Tuning a minibinder against a SnoaL-like polyketide cyclase

The target is a SnoaL-like polyketide cyclase from Actinomycetes: MRHAETHLKLHQLFNERRFDDMDAYVGEQYAYIDHARGITMHSLDEFKDWMREWSTAFSDARVLGESFVEGEHVSVAYFHGRGENDGPMGSLPATRRQMDIPFCETLRYDQQGRVIGGEVYYDQLGILTQLGHIESSKLTGAS

The starting design is a 63-residue minibinder: SMNLSPKAREFALIFLRVNRGQPAARPLIREVLGDIFGLSEEDQRAIMREAGYTEAEIDAVLS

The two are predicted to dock like this:
Amino acid sequence: MRHAETHLKLHQLFNERRFDDMDAYVGEQYAYIDHARGITMHSLDEFKDWMREWSTAFSDARVLGESFVEGEHVSVAYFHGRGENDGPMGSLPATRRQMDIPFCETLRYDQQGRVIGGEVYYDQLGILTQLGHIESSKLTGAS
Amino acid sequence: SMNLSPKAREFALIFLRVNRGQPAARPLIREVLGDIFGLSEEDQRAIMREAGYTEAEIDAVLS
Repeated sequence: MRHAETHLKLHQLFNERRFDDMDAYVGEQYAYIDHARGITMHSLDEFKDWMREWSTAFSDARVLGESFVEGEHVSVAYFHGRGENDGPMGSLPATRRQMDIPFCETLRYDQQGRVIGGEVYYDQLGILTQLGHIESSKLTGAS
Repeated sequence: SMNLSPKAREFALIFLRVNRGQPAARPLIREVLGDIFGLSEEDQRAIMREAGYTEAEIDAVLS
């Protein structure tokens, strides 16, 4: 699974904070969407800044437990993002609490197998709940 | 209930649960279930029900 191997490698580079080594896997155009925050990134450099936001909020942030499927021009990853909130997350102060939530990420590929974009889906409310910034809806009995 | 291996079925259920309630994920759900896994519409509906989707949610995905 050639695309899944590239996808896994990019996750490994994130875990190692080797963001500039990602350039070798990316085509001339790169667009990435964080659907949980409603943010569109229009370049690899903007995507690297987005990754740095995660590693700022969670200096030990790691992607782990990956499972992949792929099509001809797409790979889809399910994985967990985990870390201790030891830095600011936007305007929210550090809480010293743990985050561990599932993510779904799609990468898309050109005919040469270079990444030309991607998208990510996750439960932002779940993160804020784990960090204690909001009260868990499960405890309120909301359905 | 469909032509998925146990591992592919496990992936599909987890994938669907992560993406539940996210309208922006609907085209991706169609691509994964329809194109990547090759499921019939009947089987797409069945696995979404198993993942906890309501009929309204399923209709929205497949519309």

The binder lays two helices across the target's beta strands. This surface is largely nonpolar, with Val69, Val74, Val76, Pro102 and Cys104 alongside the rings of Tyr78 and Tyr121. The target also offers a charged Arg108 and, from a loop, His35. Every structure and outcome here is a computer prediction, with nothing measured in a lab.

1. Binder Val32, in helix 2, only grazes target Val76. Does changing valine 32 to isoleucine make the starting design bind less or more avidly? Result: Less avidly, by prediction, so valine stays. The candidate has no reliable pose, leaving no contacts to explain the loss.

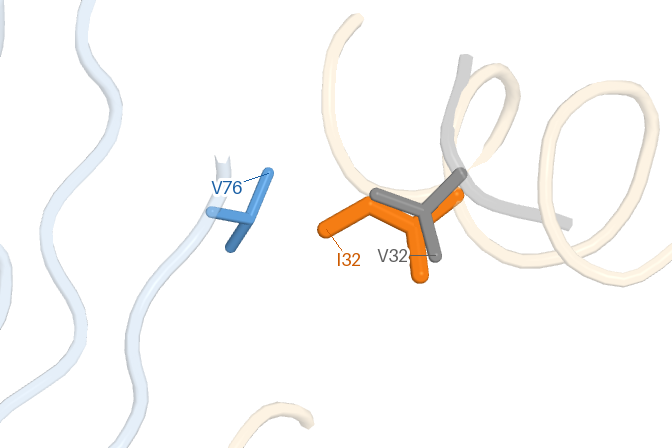
Valine 32 to isoleucine beside target Val76, with the old side chain gray, the new one orange and the target blue. Here and below, any dashes link polar atoms that lie close in one sampled model; the discussion ignores those that don't recur across predictions.

2. Binder Phe37, in helix 2, rests against target Val69. Does phenylalanine 37 to leucine affect binding? Result: It seems to: predicted binding improves, and the mutation is kept. Leu37 only brushes Val69, but binder Phe11 gains contact with target Ala77. Removing the bulky ring may let the helices settle more comfortably.

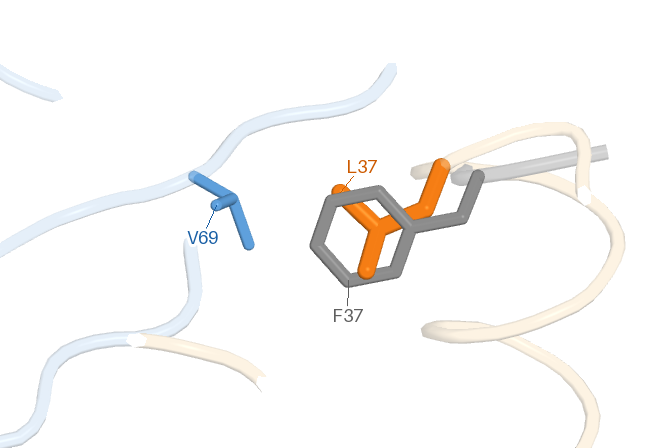
Phenylalanine 37 to leucine, with target Val69.

3. Binder Gln22, in the loop between the helices, skims target Tyr121. If glutamine 22 to tyrosine were the only change to the best design so far, would binding stay the same? Result: No, it is predicted to fall sharply, so glutamine stays. No dependable pose emerges, and the cause is unclear.

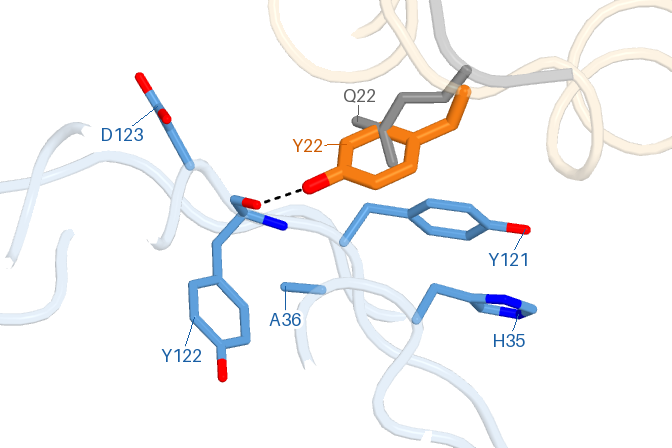
Glutamine 22 to tyrosine, with target His35, Ala36, Tyr121, Tyr122 and Asp123.

4. Binder Leu28, in helix 2, lies against target Thr106 and Tyr121. Does leucine 28 to proline lose or gain affinity? Result: It loses a great deal of predicted affinity and is dropped. The binder cannot be placed with confidence. Proline lacks the backbone NH that helical hydrogen bonding needs, so it probably distorts the helix.

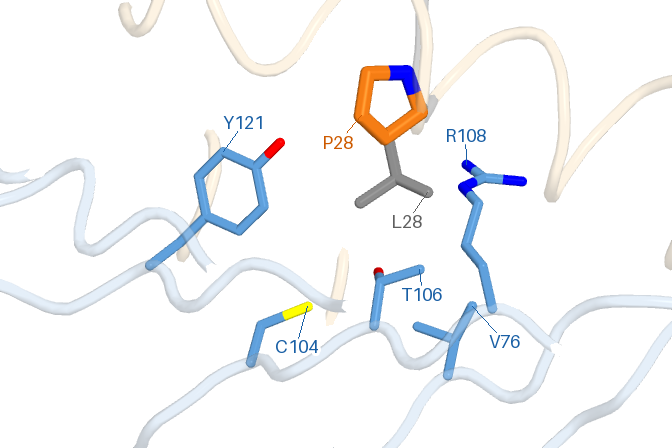
Leucine 28 to proline, overlaid on the earlier pose, with target Val76, Cys104, Thr106, Arg108 and Tyr121.

5. Binder Asn19, in helix 1, sits against target Tyr121. Which way does binding move with asparagine 19 to leucine? Result: Steeply upward in the prediction, making this the best design so far. Leu19 meets both Cys104 and Tyr121 on the target, while binder Val18 gains target Phe103 and binder Gln22 settles onto Tyr121. A similarly sized hydrocarbon likely suits this greasy patch better than an amide, which is costly to pull out of water.

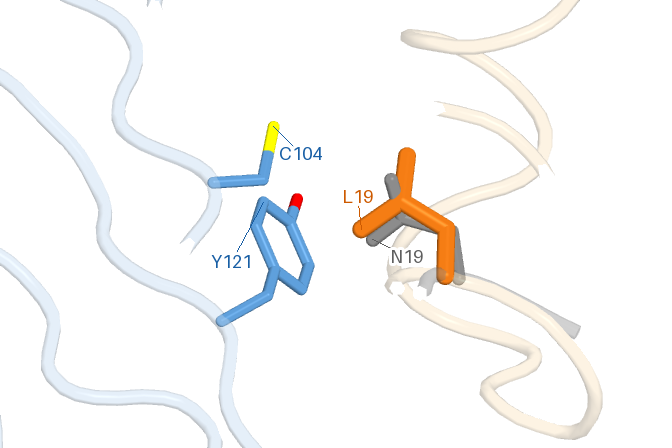
Asparagine 19 to leucine, with target Cys104 and Tyr121.

6. Binder Glu10, in helix 1, just reaches target Tyr78. Does the glutamate 10 to lysine candidate bind less or more avidly? Result: About equally, as modelled, so glutamate stays. Lysine makes the same glancing contact, suggesting that charge matters little here.

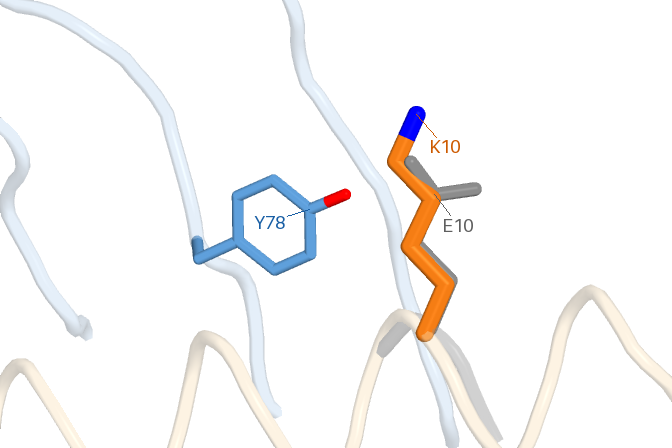
Glutamate 10 to lysine, with target Tyr78.

7. Binder Glu10 therefore still skirts target Tyr78. Does glutamate 10 to methionine affect binding? Result: It doesn't appear to in the prediction, and it is not kept. Met10 finds no lasting contact, and binder Gln22 slips off target Tyr121. Position 10 seems too peripheral to reward a nonpolar side chain.

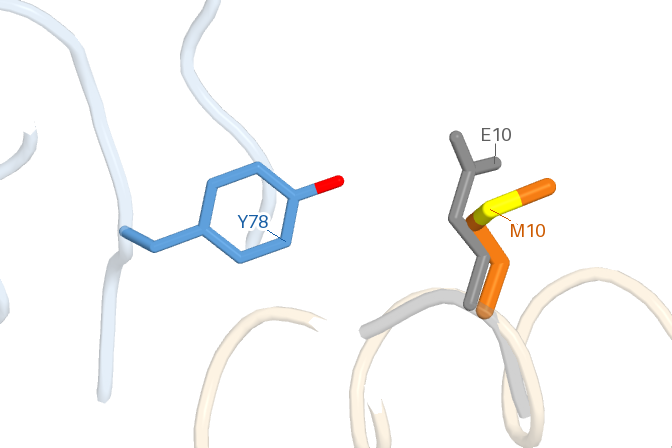
Glutamate 10 to methionine, with target Tyr78.

8. Binder Glu31, in helix 2, forms a salt bridge with target Arg108. With glutamate 31 to asparagine as the only difference, would binding hold steady? Result: No, computed binding drops sharply, so glutamate stays. Asn31 merely grazes target Val74. Shorter and uncharged, it cannot replace the salt bridge, which likely explains the loss.

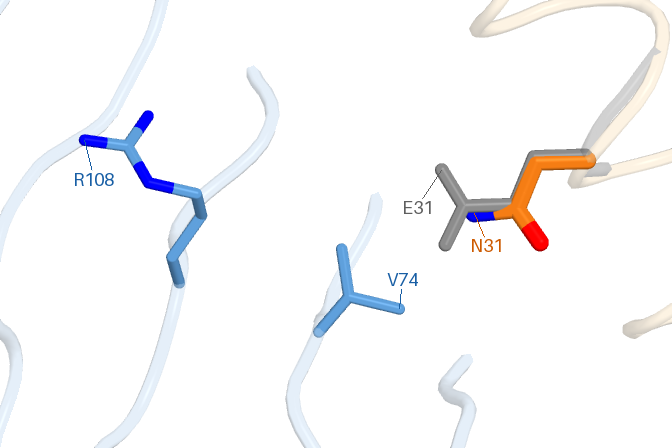
Glutamate 31 to asparagine, with target Val74 and Arg108.

9. Binder Phe11, in helix 1, spreads across target Ser67, Phe68, Val69, Val76, Ala77 and Tyr78. Does phenylalanine 11 to glycine lose or gain affinity? Result: It loses heavily in predicted affinity and is discarded. Gly11 has no stable contact, binder Val18 loses target Phe103, and binder Val32 loses target Val76. Removing the ring probably leaves a hole, and glycine may also loosen the helix.

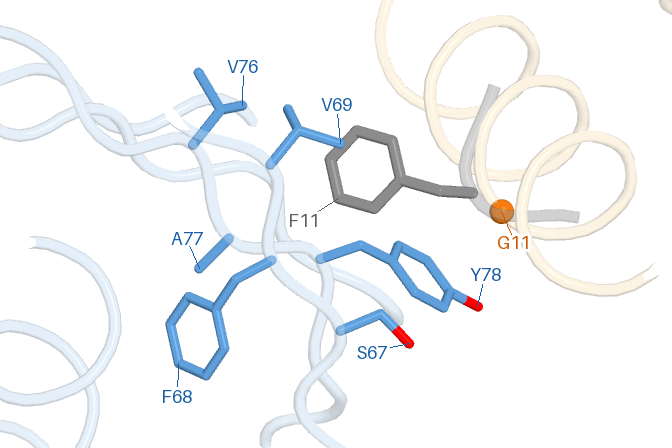
Phenylalanine 11 to glycine, with target Ser67 to Val69 and Val76 to Tyr78.

10. Binder Phe15, in helix 1, covers target Val76 and Cys104. Which way does binding move with phenylalanine 15 to methionine? Result: Predicted binding stays roughly flat, so phenylalanine remains. Met15 only brushes Cys104 and binder Gln22 loses target Tyr121, but binder Leu28 picks up target Val76, perhaps compensating.

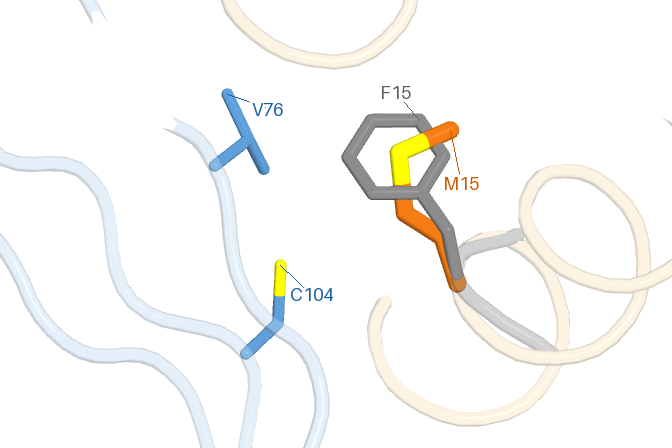
Phenylalanine 15 to methionine, with target Val76 and Cys104.

11. Binder Lys7, in helix 1, has no consistent contact with the target. Does the lysine 7 to glutamate candidate bind less or more avidly? Result: About equally, by prediction, and lysine stays. Glu7 finds no partner either, which probably explains why reversing the charge does so little.

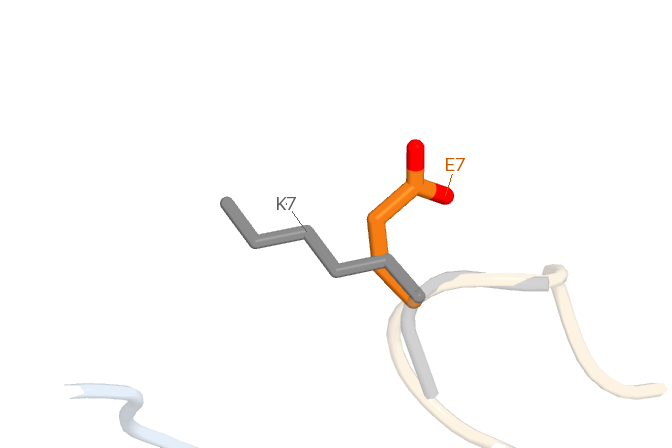
Lysine 7 to glutamate, with no target residue close enough to draw.

12. In the best design so far, binder Val32 now presses against target Val76. Does valine 32 to glutamate affect binding? Result: It seems to: modelled binding weakens greatly, so valine stays. There is no trustworthy pose to inspect, but a charge against this nonpolar surface is probably costly. Since isoleucine also fares worse, size may matter too.

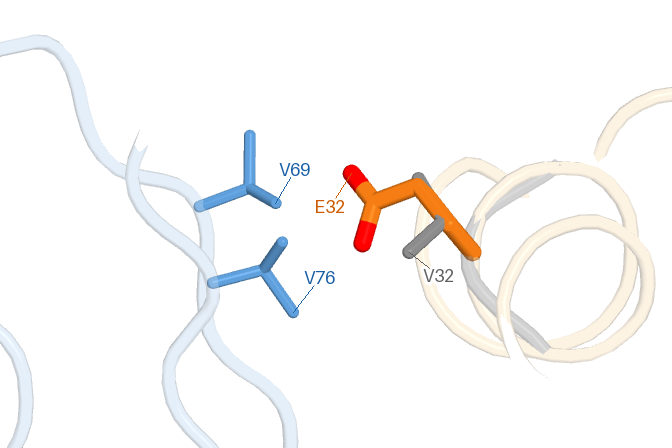
Valine 32 to glutamate, overlaid on the earlier pose, with target Val69 and Val76.

13. Binder Ile14, in helix 1, leans on target Tyr78. If isoleucine 14 to lysine were the only difference, would binding remain the same? Result: No, it is predicted to increase, and this becomes the best design so far. Lys14 keeps the Tyr78 contact, and binder Val18 now joins it there. Lysine's carbon chain may lie along the ring while its charged tip stays in water.

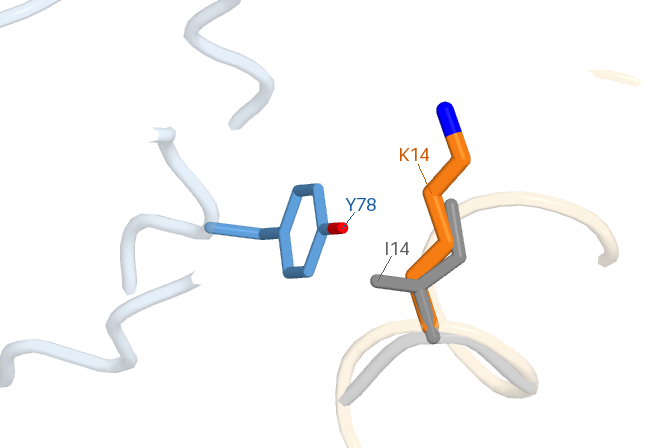
Isoleucine 14 to lysine, with target Tyr78.

14. Binder Ala25, in helix 2, nestles against target Tyr121. Does alanine 25 to tyrosine lose or gain affinity? Result: It loses predicted affinity and is set aside. Tyr25 reaches target His35 as well as Tyr121, and binder Ile36 gains target Val74. However, binder Val18, Leu19 and Gln22 lose target Phe103, Cys104 and Tyr121, respectively. The large ring may wedge that region apart.

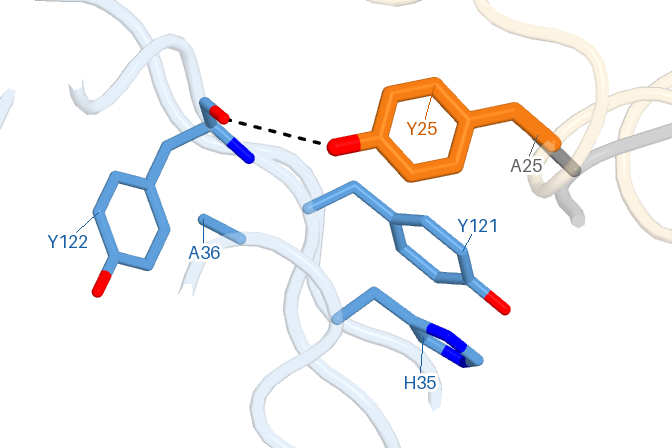
Alanine 25 to tyrosine, with target His35, Ala36, Tyr121 and Tyr122.

15. Binder Ala25 thus keeps its place on target Tyr121. Which way does binding move with alanine 25 to valine? Result: Downward, as computed, so alanine stays. Val25 still meets Tyr121, but binder Gln22 loses that ring and binder Ala24 loses target His35. Even modest bulk seems to displace the neighbors.

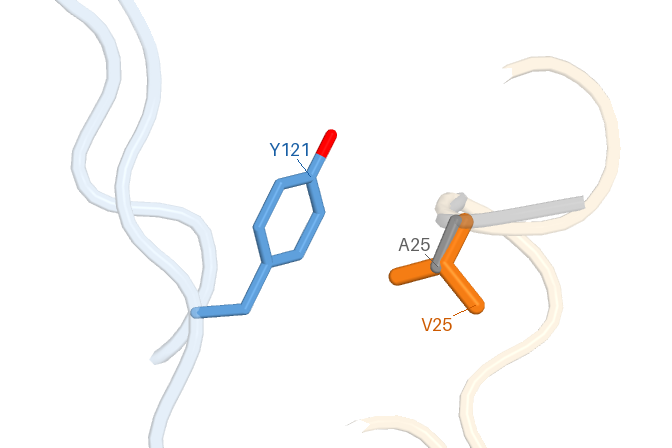
Alanine 25 to valine, with target Tyr121.

16. Binder Ala24, in helix 2, contacts target His35. Does the alanine 24 to aspartate candidate bind less or more avidly? Result: About equally in the prediction, so it is not carried forward. Asp24 keeps His35 and adds a backbone hydrogen bond with target Tyr121. The cost of partly burying a charge may offset that bond.

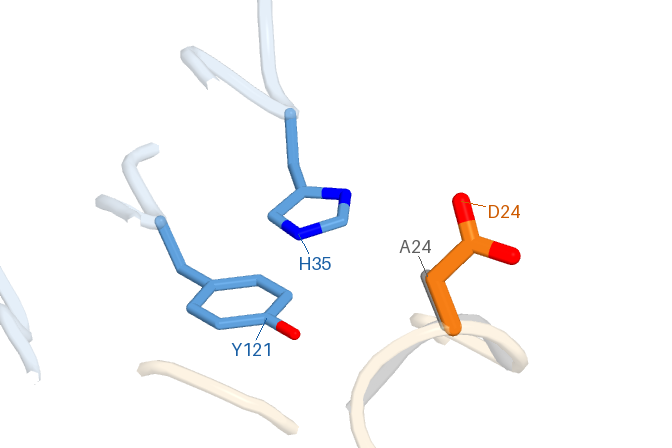
Alanine 24 to aspartate, with target His35 and Tyr121.

17. Binder Leu37 makes only faint contact with target Val69. Does leucine 37 to methionine affect binding? Result: Not appreciably, as modelled, so leucine stays. Met37 touches Val69 just as lightly. Both side chains may fit this spot more easily than the original rigid ring.

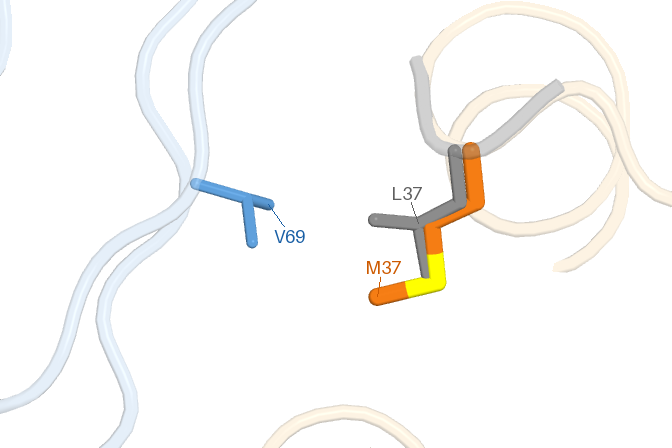
Leucine 37 to methionine, with target Val69.

18. Binder Leu19 is tucked against target Cys104 and Tyr121. With leucine 19 to tyrosine alone, would binding stay the same? Result: No, it is predicted to decrease sharply, so leucine stays. Tyr19 keeps both contacts and hydrogen bonds to the Cys104 backbone, while binder Ile36 gains target Val74. Yet binder Val18, Ala24 and Leu28 lose target Phe103, His35 and Tyr121, respectively. The ring probably disturbs more packing than its new bond repays.

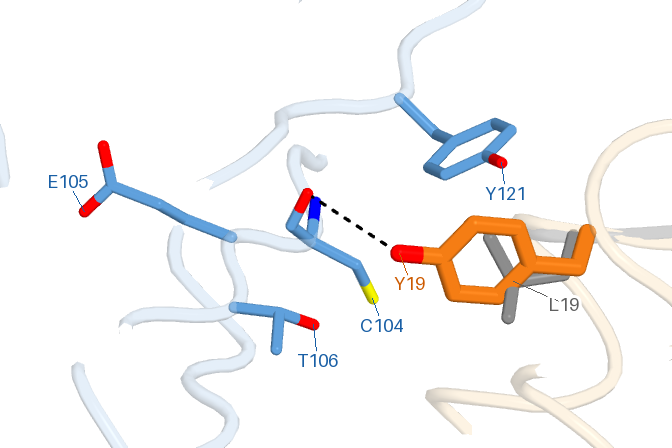
Leucine 19 to tyrosine, with target Cys104, Glu105, Thr106 and Tyr121.

The best design overall combines phenylalanine 37 to leucine, asparagine 19 to leucine and isoleucine 14 to lysine. Its interface is confidently modelled, and its predicted binding is far better than the starting design's.

Final sequence: SMNLSPKAREFALKFLRVLRGQPAARPLIREVLGDILGLSEEDQRAIMREAGYTEAEIDAVLS

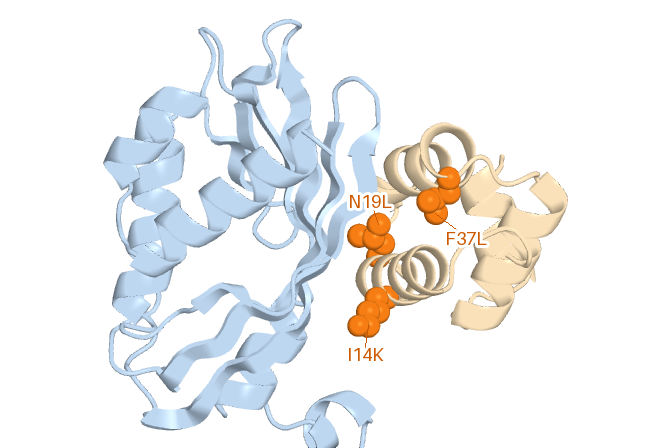
The final complex, with the target pale blue, the binder pale orange and the side chains that differ from the start as orange spheres.

What does this target want from a binder? The predictions favor a snug nonpolar face backed by a salt bridge. On binder helix 1, that means a broad ring at Phe11 to span the strands and a medium-sized hydrophobe at Leu19 for target Cys104 and Tyr121. Binder Phe15 and Val18 fill the space between, with methionine tolerated at 15, and lysine is preferred to isoleucine at 14. On helix 2, the favored set is a small Ala25, a helix-friendly Leu28, a compact Val32 over target Val76 and a negative Glu31 facing target Arg108. Binder Ile36 covers target Val69 to Gly71, and leucine or methionine suits position 37.

The predictions argue against extra bulk at binder positions 25 and 32, tyrosine at 19 or 22, a negative charge at 32, glycine at 11, proline at 28 and giving up the salt bridge. Positions 7, 10 and 24 are indifferent to the mutations tried. Above all, the predictions favor side chains that fit without pushing their neighbors off the target.